# An antibody Fv against a putative Bacillota transcriptional regulator

The target, a putative transcriptional regulator from Bacillota or one domain of it: MTRHKRERFKQLRRAYGTQDKVGAAVGVTGTMIRYIENGNATPSGKLMLKLSFLFDTPVNELFPDVEMEAQSEAVLDALR

The starting antibody Fv: VH: QVQLVQSGAEVKKPGSSVKVSCKASGYTLRGYLFNWVRQAPGQGLEWMGRVLFFFGWTDYAEKFKKRVTITADKSTSTAYMELSSLRSEDTAVYYCARLTNTPILRFYWGQGTLVTVSS VL: EIVLTQSPDFQSVTPKEKVTITCSANSAVEFFYWYQQKPDQSPKLWVHGANKLDSGVPSRFSGSGSGTDFTLTINSLEAEDAATYYCHHFDGDTSTFGGGTKVEIK

Modelled complex:
Amino acid sequence: MTRHKRERFKQLRRAYGTQDKVGAAVGVTGTMIRYIENGNATPSGKLMLKLSFLFDTPVNELFPDVEMEAQSEAVLDALR
Amino acid sequence: QVQLVQSGAEVKKPGSSVKVSCKASGYTLRGYLFNWVRQAPGQGLEWMGRVLFFFGWTDYAEKFKKRVTITADKSTSTAYMELSSLRSEDTAVYYCARLTNTPILRFYWGQGTLVTVSS
Amino acid sequence: EIVLTQSPDFQSVTPKEKVTITCSANSAVEFFYWYQQKPDQSPKLWVHGANKLDSGVPSRFSGSGSGTDFTLTINSLEAEDAATYYCHHFDGDTSTFGGGTKVEIK
């Protein structure tokens, strides 16, 4: 599976506001929102929860790439 | 599901103000984008403005920005719309609407509040 | 500023006949919806994503279009379909409605 830009996040972000406005709502810059929605940065756990709360959307829908990485690591740990 | 319950109908005189409330009920209230829309009798829907619940960020339609104030009270899960300098043309049903993504990206609407401005 | 132009303003249509309602945007829009509204009621979501019927909407309705030009069709009008239909666009900057199309049974 190719890791893509976070298309669902970007769609929700466009429905809610500009990168600058969404950034201000969760305490980061618009540049950070741009990095996050394009897959170039992964937010801290707290910031993920703020974004999930803001968009009324589960973290796994906003950050499916992070969920897949965590699941893969858990399977590898179990096989040890 | 989240339900939106608006305050009751009001009769106002020209030149006064009205403040309509919209209470969101439900567990785990999240930061929400609330919109206010009005509809004069026999007329179409007209967007007035919005508030982002947790930061008080607002955005107003140009037509209303000098007379409308939209606020939110996080402790009561209630959004408010206040319209000042009322005229007979402001007689309308005022709706609140909340943007959500559960399961689709859409608005949920309150029941509407009739405001009558009688001279 | 996005402007949605709905046509026609009003239709009186014989039962079982086709109804076509159009909505044109002055520039491309991403988030597009149709609402049905009956007197003394809040608007009800009817079509989302331009072409997906909301739960409980009869299959005689269909939505189509993308970008700037959108259509709502009722392929065989029933009495309960008499209502006013609105198109709606929103994004992080704006929210705007078409002027509405009132559909009556002839």

The site was mostly helical. It included a target stretch from Arg8 to Tyr16, a loop at Gly17 and Thr18, a helix bearing Lys21 and Ala25, and a region from Phe53 to Glu61. At the outset, the light chain lay against Gln11, Arg14 and Ala15, while the heavy chain covered Leu12, Tyr16, Phe53 and Leu54 and formed salt bridges with Asp56.

All structures were computed, and each outcome reflects a prediction model's score for the interface, not a measurement. Antibody residues are labelled heavy or light and numbered sequentially along each chain; residues without a chain label belong to the target.

## The edges of the site

The first step made the changes heavy Gly31Pro, heavy Trp57Met and light Gly92Ser. The result was superior by the score and became the working design. Heavy Pro31 in CDR-H1 traded glycine's backbone hydrogen bond to Phe53 for packing against Phe53 and Leu54. The flexible heavy Met57 in CDR-H2 reached Ala25 as well as Lys21. Light Ser92 in CDR-L3 kept its backbone bond to Arg14 and added contact with Arg14, Gly17 and Thr18. Broader packing may explain the gain, though no single change could be credited.

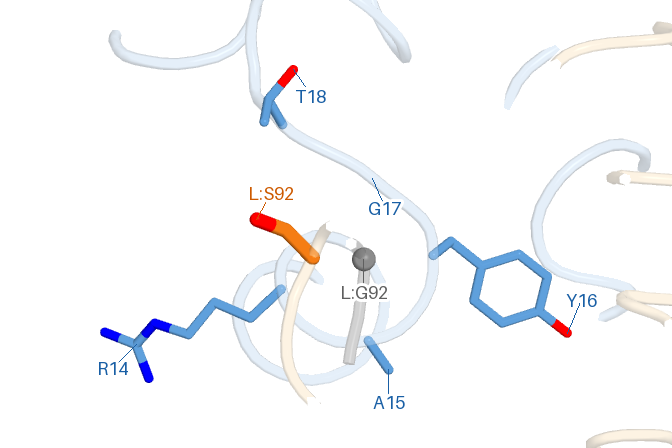
Light Gly92Ser beside target Arg14, Gly17 and Thr18, with the old side chain gray, the new one orange and the target blue. Throughout, dashed lines are the polar contacts of just the one model drawn; the description keeps to bonds found in a majority of the models.

Heavy Pro31Glu, Arg50Glu and Met57Val came next, and the score rated them far inferior. The model could not place this variant reliably, so its contacts were unknown. It had replaced two nonpolar packing residues and reversed the charge of heavy Arg50, whose hydrogen bond to the Ala15 backbone a glutamate would be unlikely to reproduce.

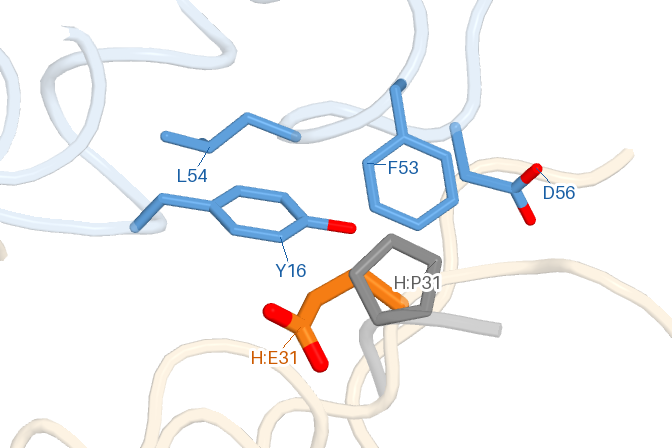
Heavy Pro31Glu, laid onto the earlier design's pose, near target Tyr16, Phe53, Leu54 and Asp56.

Step three combined heavy Asp59Asn with light Glu30Asp and Phe31Met, and was also far inferior. Neutralizing heavy position 59 removed a salt bridge to Lys21, and the neighbouring heavy Thr58 lost its bond to that lysine. In CDR-L1, light Asp30 still paired with Arg14 and light Met31 still covered Gln11, Arg14 and Ala15, but heavy Leu105 lost Gln11 and Ala15. Both the lost charge pair and looser helix packing may have mattered.

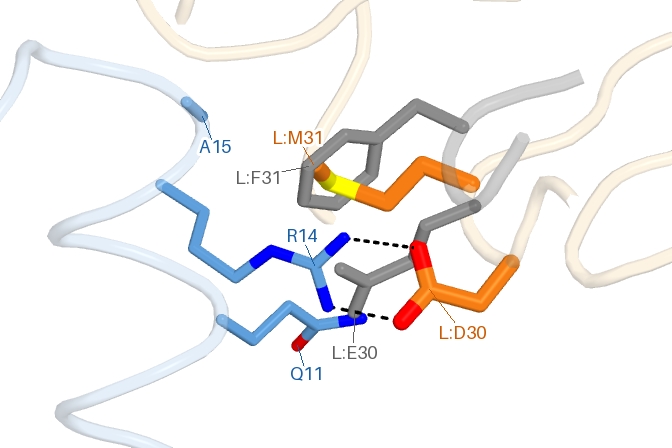
Light Phe31Met and Glu30Asp beside target Gln11, Arg14 and Ala15.

With heavy Leu29Phe, heavy Gly56Asp and light Asp93Glu, the fourth step proved superior, and all three changes were carried forward. Light Glu93, one carbon longer than aspartate, settled against Thr18, which had previously been only grazed. Heavy Asn101 gained a backbone hydrogen bond to Arg8. Heavy Phe29 remained marginal to the interface and heavy Asp56 made no lasting contact, so any contribution from them was probably indirect.

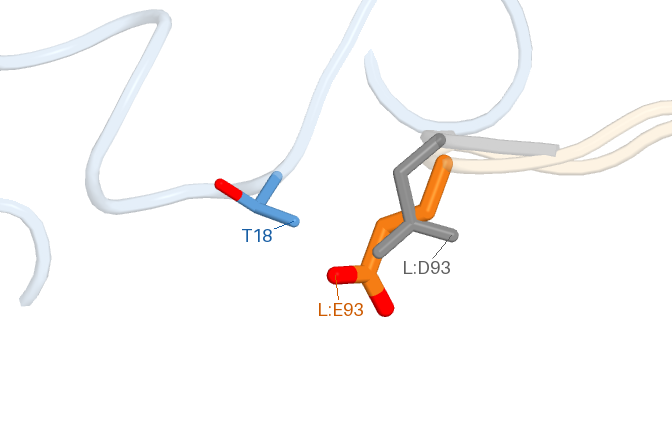
Light Asp93Glu beside target Thr18.

## The heavy chain over Tyr16 and target residues 53 to 57

Step five introduced heavy Leu52Phe, heavy Asn101Lys and light Phe90Tyr, which together were inferior by the score. The new aromatic side chains kept the old partners: Tyr16 and Leu54 for heavy position 52, and Ala15 for light position 90. In CDR-H3, heavy Lys101 gained a salt bridge and a backbone contact with target Asp56 but surrendered asparagine's hydrogen bonds to Thr57 and the target Phe55 backbone. Heavy Met57 also lost Ala25. An added charge pair thus did not guarantee a better prediction.

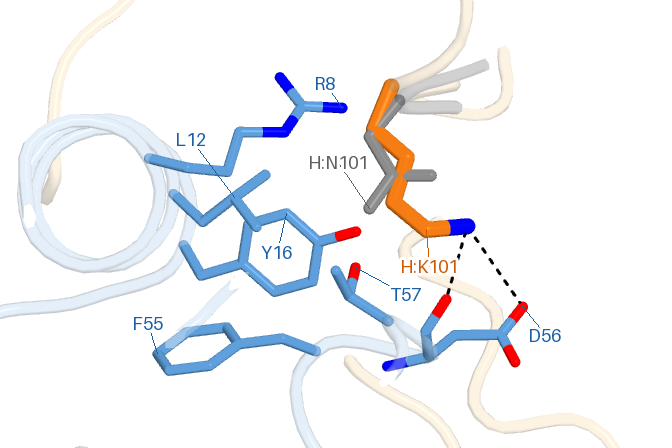
Heavy Asn101Lys among target Arg8, Leu12, Phe55, Asp56 and Thr57.

The score likewise found heavy Phe55Val, heavy Thr58Val and light Glu30Asp inferior. The phenylalanine had spanned Ala25, Phe53 and Leu54, whereas valine reached only Ala25, suggesting that this nonpolar patch needed a large side chain. Heavy Val58 lacked the backbone bond to Lys21. Light Asp30 formed a salt bridge with Arg14, which the glutamate had by then only brushed, but the variant still fell short.

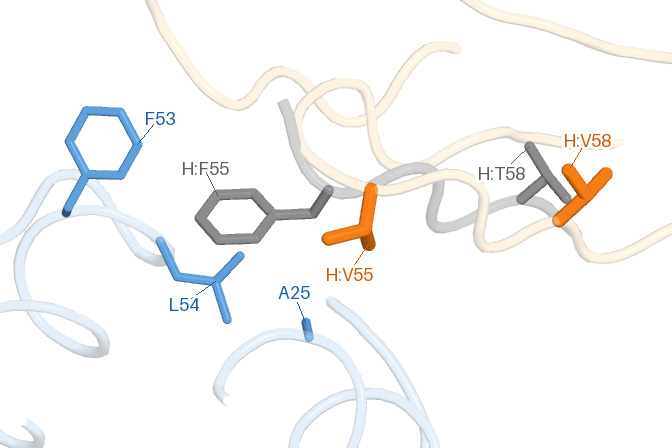
Heavy Phe55Val and Thr58Val with target Ala25, Phe53 and Leu54.

In step seven, heavy Leu33Phe, heavy Asn101Lys and light Ser92Thr gave an inferior design. Heavy Phe33 still lay on Tyr16, and light Thr92 kept all of serine's contacts. Heavy Lys101 again gave up the bonds to target Phe55 and Thr57, this time without a salt bridge in return. Heavy Leu52 lost Leu54 and heavy Met57 lost Ala25, perhaps because bulkier residues shifted the fit.

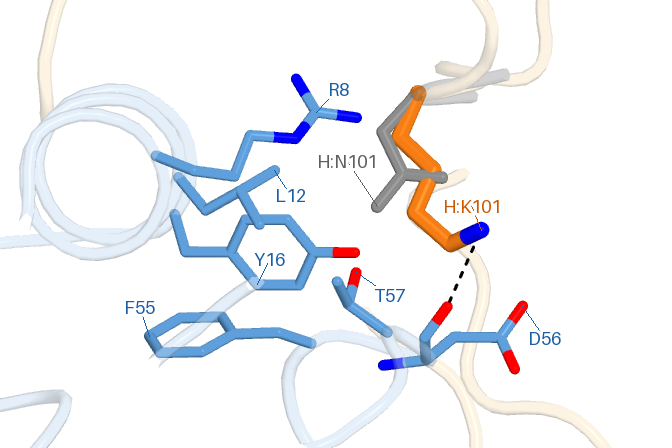
Heavy Asn101Lys near target Arg8, Leu12, Phe55, Asp56 and Thr57.

Heavy Phe29Val and Leu52Ser, together with light Glu93Leu, were far inferior. Light Leu93 preserved the Thr18 contact, and heavy position 29 had little contact to lose. The clearest loss was at heavy position 52, where a small, polar serine no longer reached Tyr16 or Leu54 and probably left a gap. Heavy Arg50's bond to Ala15 and heavy Asn101's bond to Arg8 also disappeared.

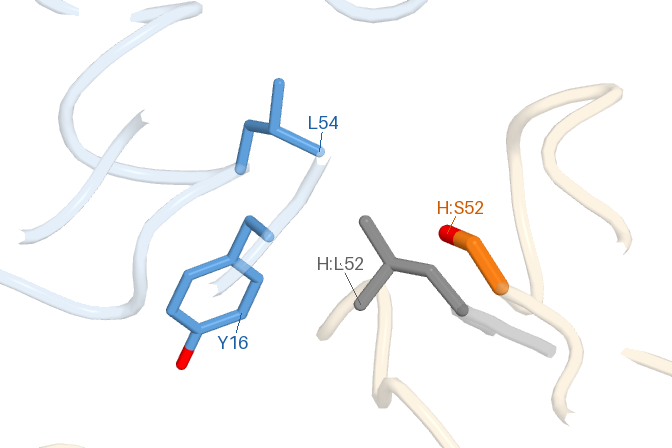
Heavy Leu52Ser opposite target Tyr16 and Leu54.

The ninth step, heavy Arg30Tyr, Asp59Glu and Asn101Gln, came out about level by the score and was not adopted. Heavy Tyr30 replaced a salt bridge to target Asp56 with a hydrogen bond and packing. Heavy Glu59 kept the charge pair with Lys21. Heavy Gln101 retained Arg8 and Leu12 and bonded to the target Asp56 backbone in place of Phe55 and Thr57. Each position still offered suitable polar chemistry, which may explain the tolerance.

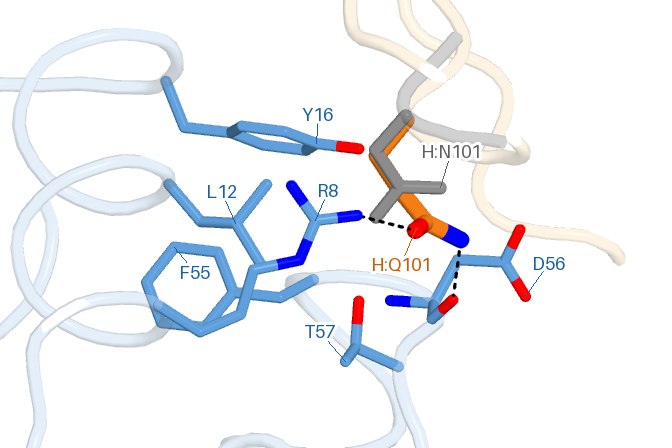
Heavy Asn101Gln among target Arg8, Leu12, Phe55, Asp56 and Thr57.

## The Arg8 to Tyr16 helix and its neighbours

Step ten joined heavy Leu52Phe to light Phe31Val and Ser92Arg, with a far inferior result. Heavy Phe52 kept Tyr16 and Leu54, but light Val31 only skimmed Gln11, where phenylalanine had covered three helix residues. Light Arg92 retained the backbone bond to Arg14, yet lost serine's packing and placed a positive charge near that arginine. A new salt bridge from light Asp91 to Arg14 apparently could not compensate.

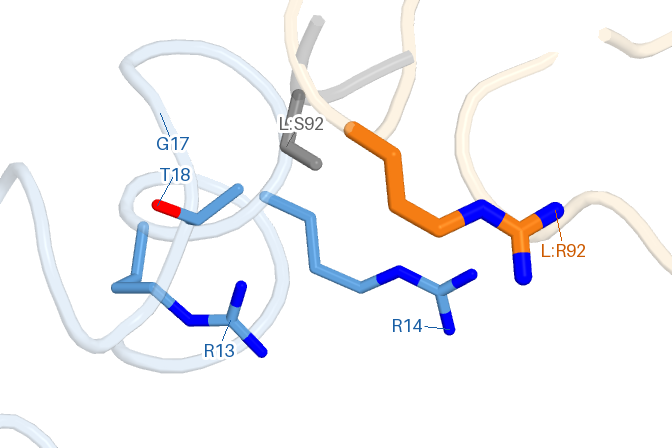
Light Ser92Arg near target Arg13, Arg14, Gly17 and Thr18.

Heavy Phe54Val, heavy Leu105Trp and light Glu93His also fell far below the working design by the score. No dependable binding arrangement emerged. Heavy Phe54 had rested on target Phe53, heavy Leu105 on Gln11, Leu12 and Ala15, and light Glu93 on Thr18. Shrinking one nonpolar contact while enlarging another may have spoiled the fit.

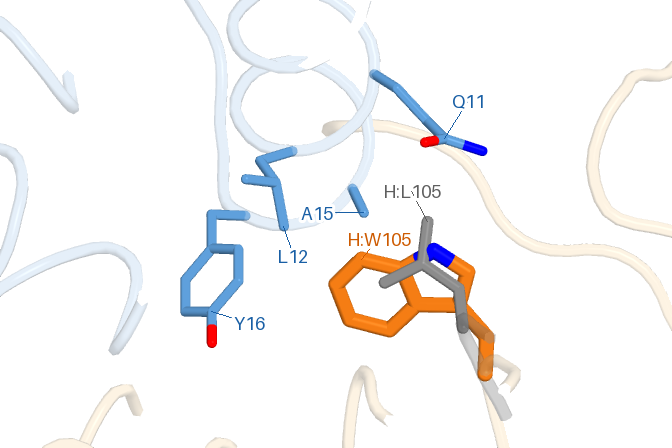
Heavy Leu105Trp with target Gln11, Leu12, Ala15 and Tyr16.

The twelfth step tested heavy Pro31Glu, Thr58Phe and Pro103Asp and was inferior. Of proline's three partners, target Phe53, Leu54 and Asp56, heavy Glu31 kept only Leu54; a carboxylate seemed ill suited to a greasy patch bordered by an acid. Heavy Phe58 preserved the bond to Lys21, which ran through its backbone. Heavy Asp103 formed no pair with Arg8, and heavy Asn101 lost its bond to that residue.

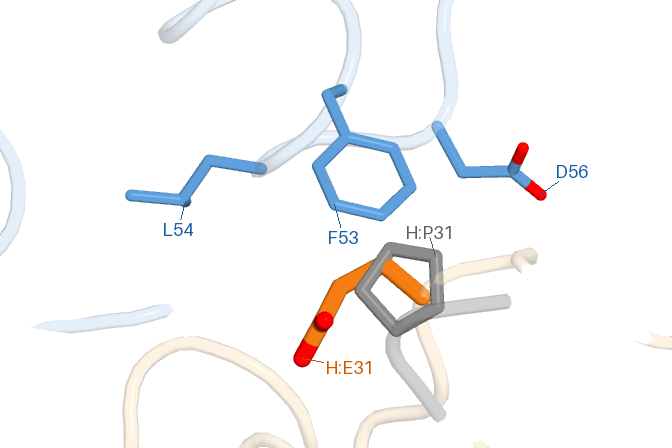
Heavy Pro31Glu beside target Phe53, Leu54 and Asp56.

## The heavy loops and their supporting residues

Step thirteen brought heavy Phe53Ser, heavy Thr102Ser and light Ser95Gly. Superior by the score, it became the working design. None of these positions held a persistent target contact before or after, and elsewhere heavy Pro31 lost target Asp56 and heavy Asn101 lost its backbone bond to Arg8. The contacts did not explain the gain, although smaller side chains might have let the loops settle more easily.

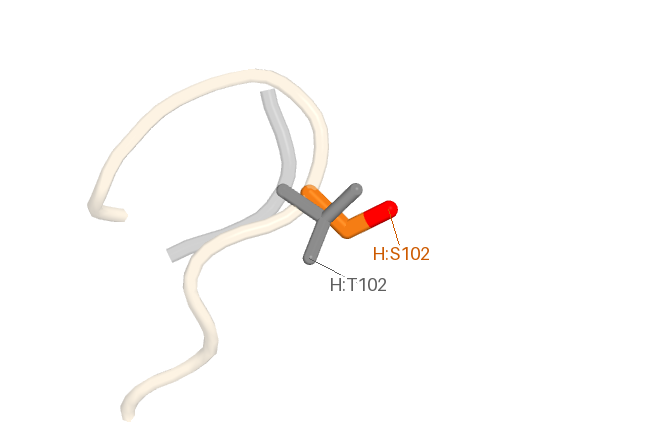
Heavy Thr102Ser, with no target residue close enough to be drawn.

Heavy Leu52Trp, Phe54Leu and Leu99Phe were far inferior in combination. Heavy Trp52 kept Tyr16 and Leu54 and added a hydrogen bond to the Leu54 backbone, while heavy Leu54 still met target Phe53. Heavy Phe99 exchanged faint contact with Ala15 and Tyr16 for faint contact with target Asp56. Heavy Arg50, heavy Leu105 and light Ser92 each lost a contact along the helix, suggesting that the added bulk displaced it.

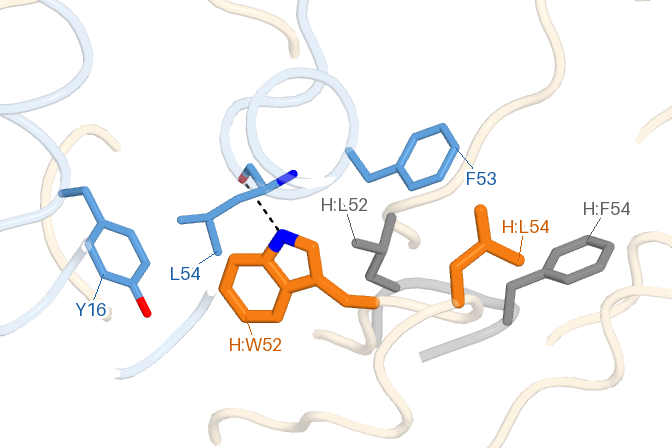
Heavy Leu52Trp and Phe54Leu near target Tyr16, Phe53 and Leu54, with the old binder laid onto the new pose.

Step fifteen combined heavy Thr100Asp and Phe107Asp with light Gly95Ser, a return to the starting residue. The score was far inferior, and the model found no trustworthy placement. None of the replaced residues had been in steady contact with the target, so the two new acids may instead have disturbed the shape of CDR-H3.

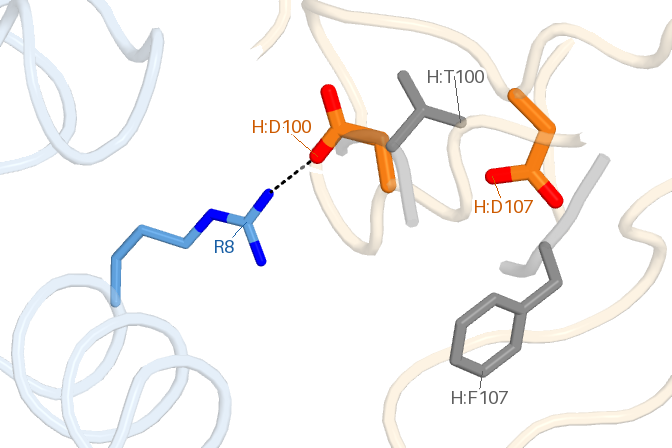
Heavy Thr100Asp and Phe107Asp with target Arg8.

Heavy Leu33Phe, Leu52Phe and Leu99Tyr produced a far inferior variant as well. Heavy Phe33 and Phe52 kept the leucines' partners, while heavy Tyr99 lost only a slight touch on Ala15 and Tyr16. The contacts hardly accounted for so large a fall, but three new rings near Tyr16 could have been too crowded.

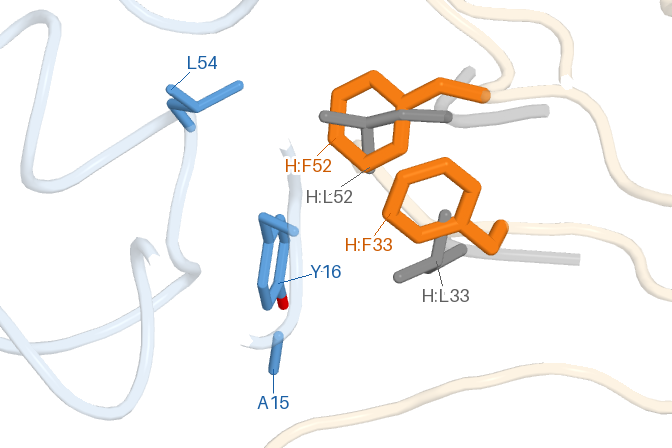
Heavy Leu52Phe and Leu33Phe beside target Ala15, Tyr16 and Leu54.

## The resulting interface

The best design was that of step thirteen, which also carried the changes from steps one and four. It was far superior to the start by the score, and its interface was predicted with confidence.

Its sequence: VH: QVQLVQSGAEVKKPGSSVKVSCKASGYTFRPYLFNWVRQAPGQGLEWMGRVLSFFDMTDYAEKFKKRVTITADKSTSTAYMELSSLRSEDTAVYYCARLTNSPILRFYWGQGTLVTVSS VL: EIVLTQSPDFQSVTPKEKVTITCSANSAVEFFYWYQQKPDQSPKLWVHGANKLDSGVPSRFSGSGSGTDFTLTINSLEAEDAATYYCHHFDSETGTFGGGTKVEIK

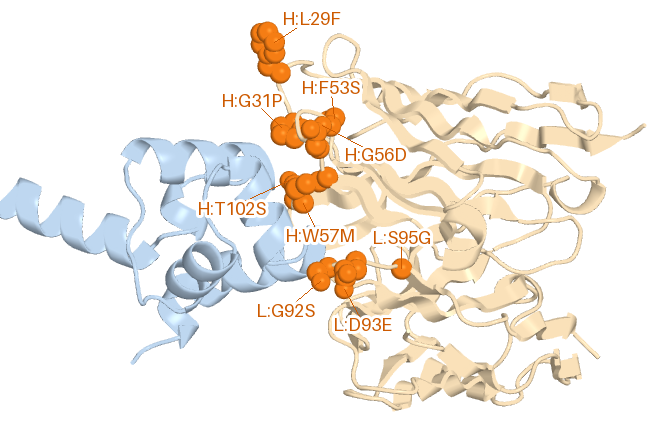
The whole final complex, with the target pale blue, the binder pale orange and side chains that differ from the start as orange spheres.

Because changes always came in groups, the preferences at single positions remained inferences. The predictions favored nonpolar side chains matched in size to the target surface. Leucines at heavy 33 and 52 covered Tyr16, and heavy Leu105 and light Phe31 and Phe90 covered the helix around Ala15. Heavy Pro31, Phe54, Phe55 and Met57 shared the patch formed by target Ala25, Phe53 and Leu54.

Around this core, the predictions favored complementary polar groups: acids at heavy 59 for Lys21 and at light 30 for Arg14, arginine or possibly tyrosine at heavy 30 for target Asp56, and heavy Arg50 for the backbone of Ala15 and Tyr16. A neutral amide suited heavy 101, while light Ser92 and Glu93 fitted the loop at Thr18.

The predictions disfavored variants with aromatic rings at heavy 33, 52 or 99, serine at heavy 52, or valine in place of the contacting phenylalanines. Other features to avoid were glutamate at heavy 31, lysine at heavy 101, new acids in CDR-H3, loss of the acid facing Lys21, and a positive charge beside Arg14.